Side-chain replacements in a minibinder against a bacterial four helix bundle protein

The target is a bacterial four helix bundle protein with this sequence: MAGFKSFEDLQCWKKARKLRVFVSKQLIAKFPDNEKYNLTSQIRNSSRSVGNNIAEGFGRFHYQENIQFCRIGRGSLFETLDHGITASDEGYINDDILIELRIHHDKTLLVLNGYIKYLNEQKNT

The starting design, a minibinder of 66 residues: MEPSKEQKELAALIKEAVERLGGYFFFFGPNILIGVKNSAVKAEIERRIAKLSDEEKDLVADELIN

All structures and binding effects described here were computed rather than measured, so experiments might show something different.

Trial 1. The replacement P30N changed a binder loop proline that had no lasting contact with the target. Predicted affinity was maintained relative to the reference, meaning the best design so far, which here was the starting design. Asn30 found no steady partner either, so its amide apparently had nothing to add at the interface. Pro30 was kept.

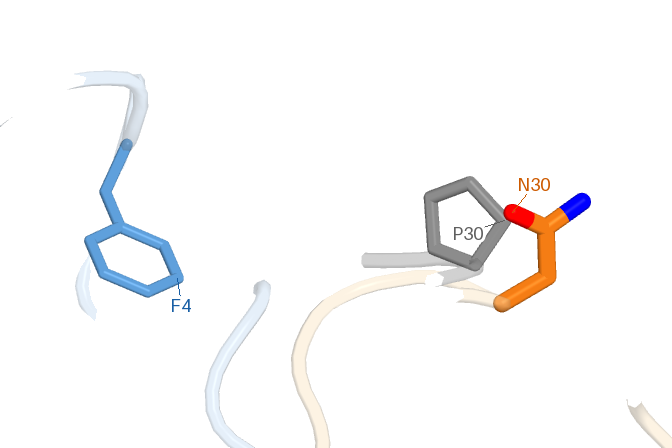
P30N and target Phe4, with the old side chain in gray, the new one in orange and the target in blue. Throughout, dashed lines are the polar contacts of just the one model drawn; the discussion ignores those that don't recur across predictions.

Trial 2. N66D put a negatively charged side chain on the binder's last residue, where the asparagine only grazed target Lys107. The replacement left predicted affinity about where it was. Asp66 did form a salt bridge with Lys107, but an ion pair at a mobile chain end may gain little over what both charges already get from water. The reference kept Asn66.

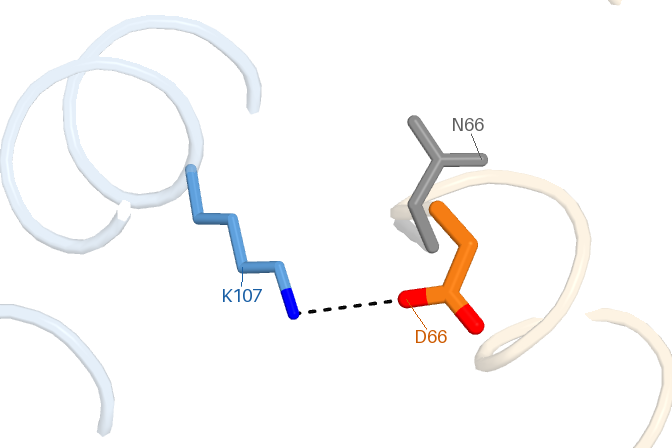
N66D at the end of the binder, shown with target Lys107.

Trial 3. A61I enlarged an alanine in the binder's third helix that made no steady contact with the target. The computed affinity showed an improvement over the reference. Ile61 just reached target Gln11, and the larger hydrophobic side chain may have filled a little space there, although so light a contact is only a partial explanation. The variant became the reference.

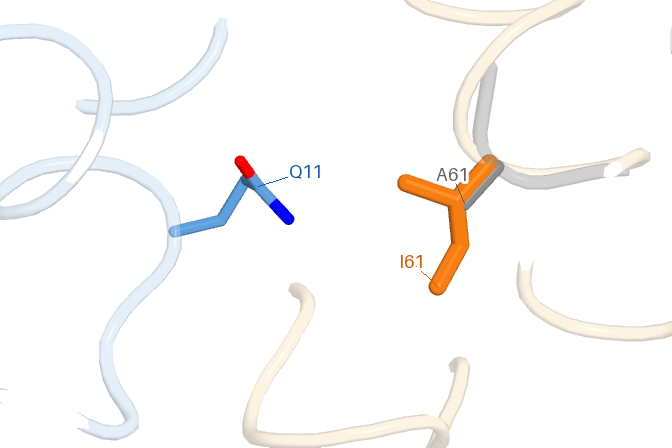
A61I in the binder's third helix, shown with target Gln11.

Trial 4. F28V removed an aromatic ring from the binder's first strand, where Phe28 rested against target Phe4. It yielded a binder predicted to be looser than the reference. The variant could not be placed on the target with confidence, so there were no new contacts to read, and the decline could not be pinned on loss of the ring rather than on valine's branched shape. Phe28 stayed.

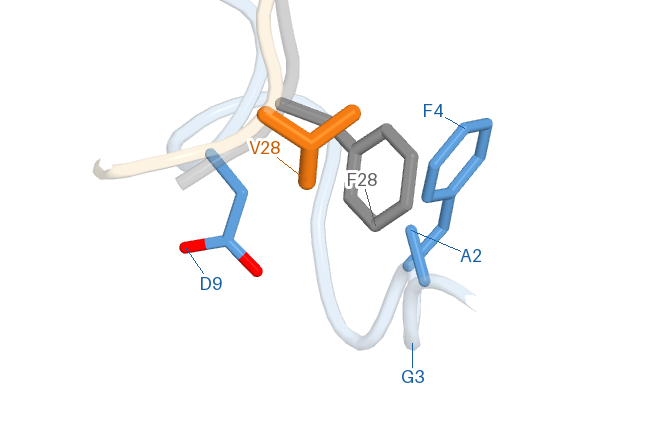
F28V, shown with target Ala2, Gly3, Phe4 and Asp9.

Trial 5. F27L changed the neighbouring strand residue, whose ring lay against target Gln11 and Val111 while its backbone hydrogen-bonded to that of Gln11. The modelled complex suggested that the replacement tightened binding. Leu27 kept both the backbone bond and the packing with Gln11 but no longer reached Val111. Elsewhere, binder Asn66 gained a hydrogen bond to target Lys15, and binder Ile65 lost its contact with target Lys107. Leucine may have fitted more comfortably beside the paired backbones, though the contacts alone did not make the gain obvious. F27L joined A61I in the reference.

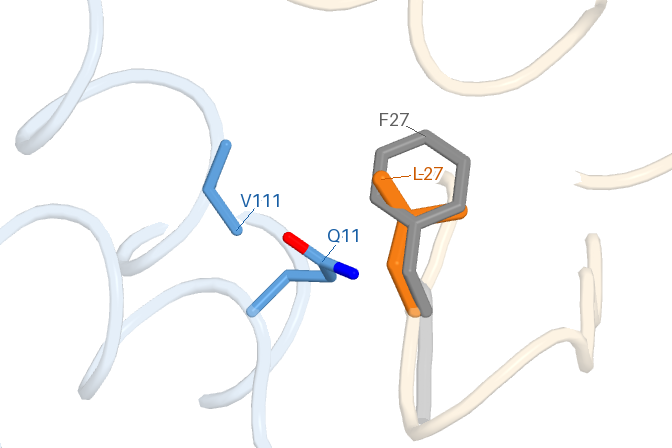
F27L in the binder's first strand, shown with target Gln11 and Val111.

Trial 6. L27H put an imidazole in place of that leucine, which met target Gln11 through both side chain and backbone. Set against the reference, the variant was predicted to be a far weaker binder. No reliable bound arrangement emerged. A rigid, polar ring was plausibly a poor match in both shape and chemistry for the space leucine occupied, and Leu27 was retained.

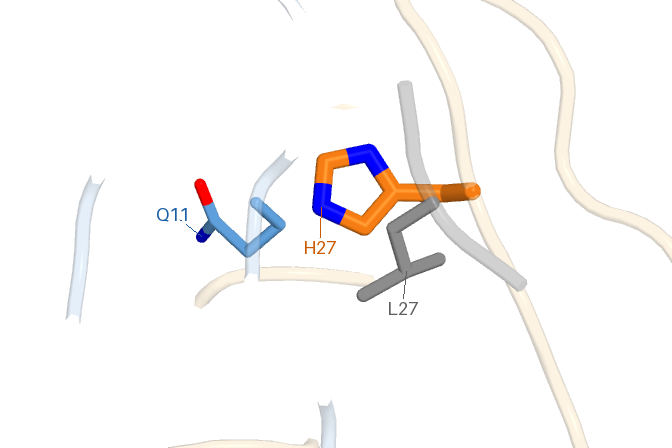
L27H, shown with target Gln11.

Trial 7. F28A cut the binder's Phe28 back to a methyl group, removing a ring that in the current reference touched target Met1, Phe4 and Leu10. Predicted affinity following the replacement was essentially maintained. Ala28 still touched Phe4, though the other contacts were gone. This suggested that the phenyl ring brought little net benefit, and that valine's earlier decline, albeit in a design that still had Phe27, was more than a matter of lost bulk. The reference was unchanged.

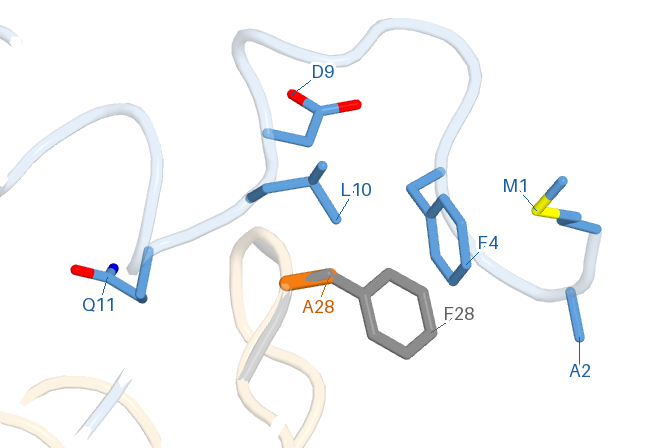
F28A, shown with target Met1, Phe4, Asp9, Leu10 and nearby residues.

Trial 8. L27M exchanged the branched leucine lying against target Gln11 for a longer, unbranched hydrophobic side chain. This sharply weakened the predicted affinity. The complex was too uncertain to yield contacts. Hydrophobicity alone was apparently insufficient here, and methionine's greater flexibility or different shape may have been the cost. Leu27 remained.

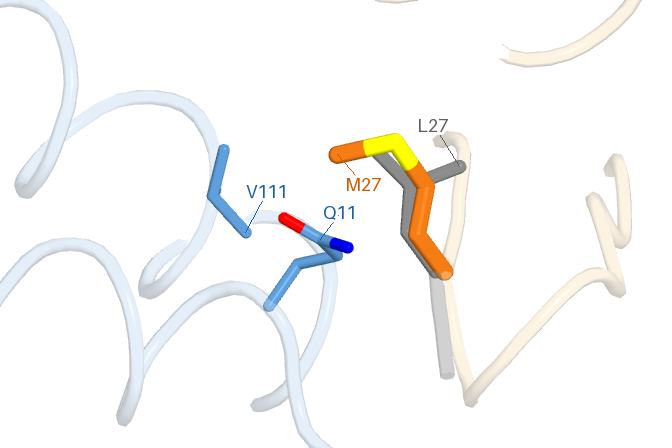
L27M, shown with target Gln11 and Val111.

Trial 9. F28H offered a smaller, more polar ring where the binder's Phe28 contacted target Met1, Phe4 and Leu10. The prediction was a decline in affinity from the reference. His28 lay against target Asp9 and Leu10 and no longer touched Met1 or Phe4. Since alanine had been tolerated, smaller size was an unlikely cause. Histidine may instead have suffered from giving up Phe4, or from bringing polar atoms into the interface without a hydrogen-bond partner. The replacement was dropped.

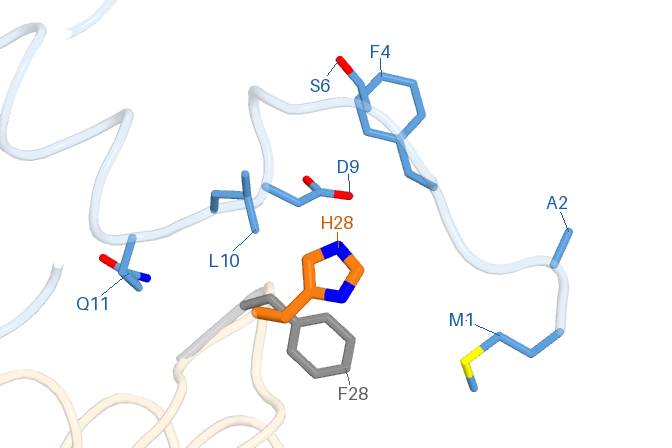
F28H, shown with target Met1, Phe4, Ser6, Asp9, Leu10 and nearby residues.

Trial 10. L27Q introduced an amide at the binder leucine that packed against target Gln11 and shared a backbone hydrogen bond with it. Applied to the reference, it gave a binder expected to hold the target more loosely. Gln27 preserved the backbone bond but lost the packing. Binder Phe25 picked up target Val111 and binder Ile65 regained target Lys107, while the bond from binder Asn66 to target Lys15 disappeared. The added contacts apparently did not make up for these losses, which fitted a real contribution from leucine's side chain. Leu27 was kept.

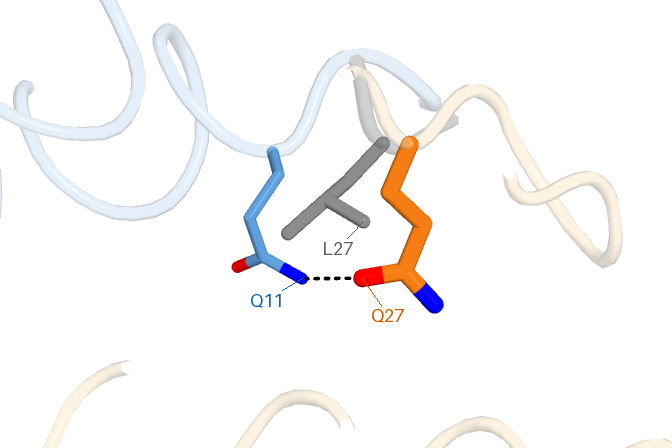
L27Q, shown with target Gln11.

Trial 11. Y24E replaced a tyrosine of the binder strand that lay against target Lys117, Tyr118 and Glu121 and hydrogen-bonded to Glu121. The modelling suggested that binding loosened greatly. It gave no trustworthy placement for the variant, so the reason had to be inferred from the reference. Glutamate could in principle pair with Lys117, but it would remove the aromatic surface and set a negative charge near Glu121, in place of a hydroxyl able to donate to it. Tyr24 stayed.

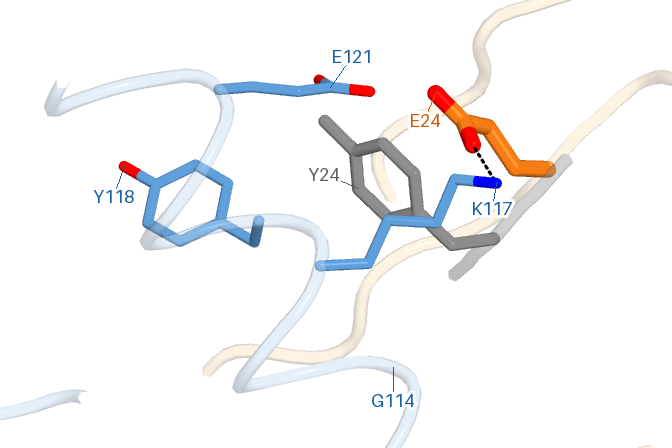
Y24E, shown with target Gly114, Lys117, Tyr118 and Glu121.

Trial 12. L13F enlarged a leucine in the binder's first helix that had no persistent contact with the target. Compared with the reference, the variant was a stronger binder in the prediction. Phe13 did not engage the target either, but the backbone of binder Gly23 gained a hydrogen bond to target Lys117, binder Ile65 returned to target Lys107, and binder Asn66 lost its bond to target Lys15. The effect was presumably indirect, perhaps a change in the binder's own packing that adjusted how it presented its interface. L13F was carried forward with A61I and F27L.

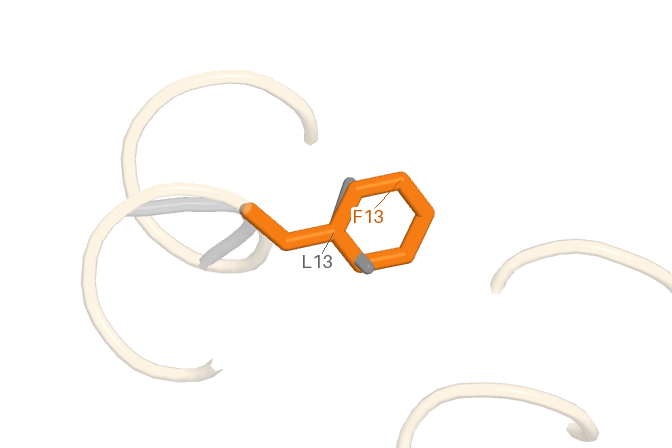
L13F in the binder's first helix, with no target residue near enough to be drawn.

Trial 13. F26W put a larger ring system at the binder's Phe26, which sat among target Leu10, Tyr115 and Tyr118. Predicted affinity decreased steeply relative to the reference. Trp26 kept the tyrosines but lost Leu10. Binder Leu27 now reached target Val111 and the backbone of binder Gly29 bonded to target Gln11, while binder Ile61 came away from Gln11. The indole was probably too large for a site that suited a phenyl ring and shifted the binder, something the new contacts did not offset. Phe26 was retained.

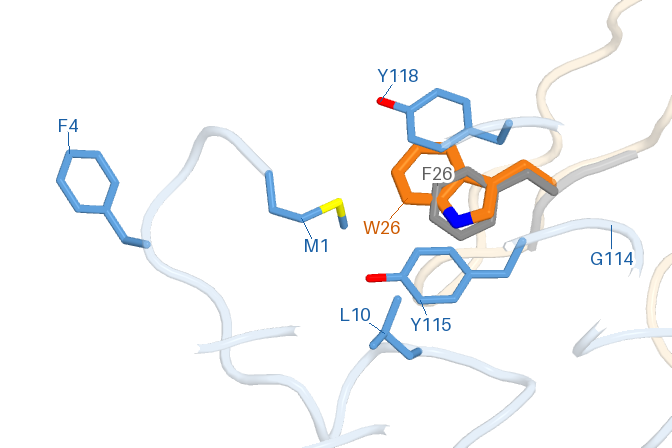
F26W, shown with target Phe4, Leu10, Tyr115, Tyr118 and nearby residues.

Trial 14. L27Y placed a phenol where the binder's leucine rested on target Gln11, beside the backbone hydrogen bond. The replacement greatly weakened computed affinity, and the variant had no dependable bound geometry. Phenylalanine had already ranked below leucine here, and adding a hydroxyl probably compounded an awkward fit with extra length and polarity. The reference kept Leu27.

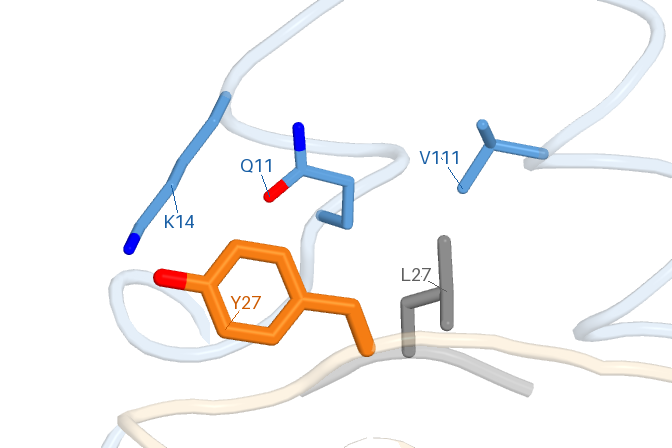
L27Y, shown with target Gln11, Lys14 and Val111.

Trial 15. L27N swapped the same leucine, still in contact with target Gln11, for a polar side chain with similar branching. Predicted affinity fell far below that of the reference. The binder's position was too uncertain for contacts to be assigned. Because asparagine roughly shares leucine's outline, the result suggested that this position needed a nonpolar surface as well as a compact shape. The replacement was not kept.

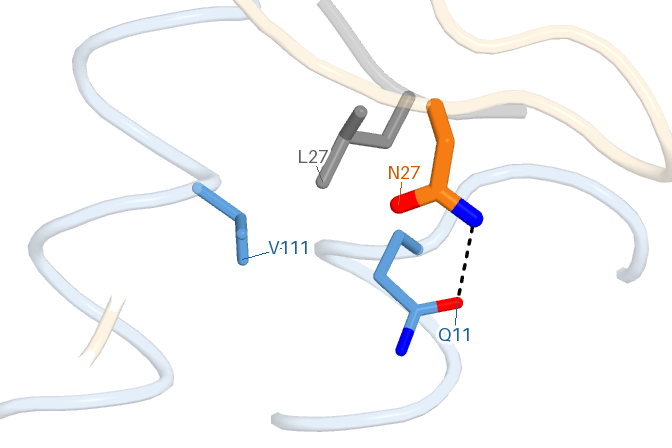
L27N, shown with target Gln11 and Val111.

Trial 16. F28Y added a hydroxyl to the binder's Phe28, which in this reference touched target Phe4 and Leu10. The modelled complex pointed to tighter binding. Tyr28 held those contacts, also lay against target Asp9, and hydrogen-bonded to the backbone of target Lys5 and Ser6. Tyrosine probably gained by keeping the ring in place while reaching polar backbone groups in the target's loop, bonds not seen with phenylalanine, alanine or histidine. The variant became the reference.

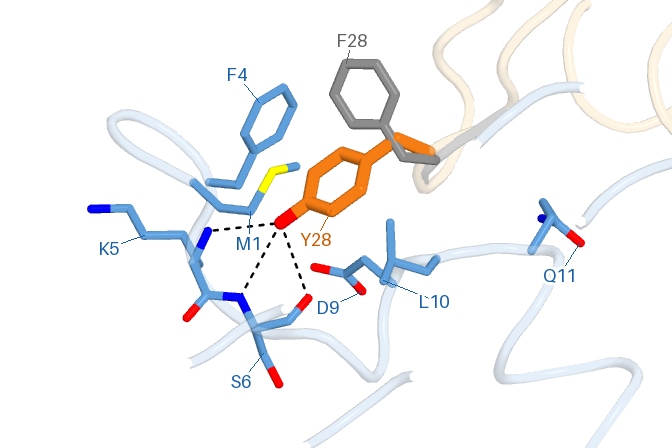
F28Y, shown with target Phe4, Lys5, Ser6, Asp9, Leu10 and nearby residues.

The best design overall carried L13F, F27L, F28Y and A61I. It was predicted to bind far better than the starting design, and its interface was modelled with confidence.

Its sequence: MEPSKEQKELAAFIKEAVERLGGYFFLYGPNILIGVKNSAVKAEIERRIAKLSDEEKDLVIDELIN

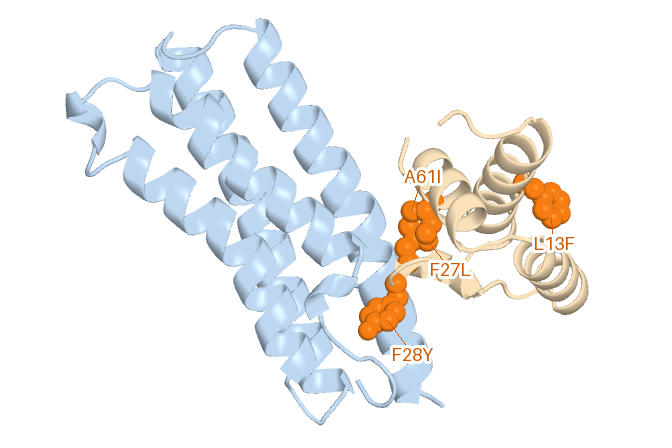
The whole final complex, with the target in pale blue, the binder in pale orange and the side chains changed by L13F, F27L, F28Y and A61I as orange spheres.

Taken together, the predictions favored an interface carried by the binder's strand from residue 24 to 28, with the backbones of binder Leu27 and Gly29 hydrogen-bonded to those of target Gln11 and Asp9, respectively. They favored tyrosine at 24, lying against target Lys117 and Tyr118 and bonding to Glu121, and phenylalanine at 26, seated among target Phe4, Leu10, Tyr115 and Tyr118, although each was compared with just one alternative. Binder Phe25 covered target Leu110 but was never varied. Position 27 did best with the compact, branched, nonpolar side chain of leucine. Position 28 tolerated alanine but did best with tyrosine, which combined ring packing with hydrogen bonds to the target's loop.

Around that strand, the predictions favored isoleucine at binder position 61, beside target Gln11, and phenylalanine at 13, which seemed to act from outside the interface. Binder Ile65, also unvaried, added packing against target Lys15, Lys107 and Val111. Neither an asparagine at binder position 30 nor a salt bridge from position 66 brought a predicted gain. The binder choices to avoid, on these predictions, were glutamate at 24, tryptophan at 26, aromatic or polar side chains or methionine at 27, and valine or histidine at 28.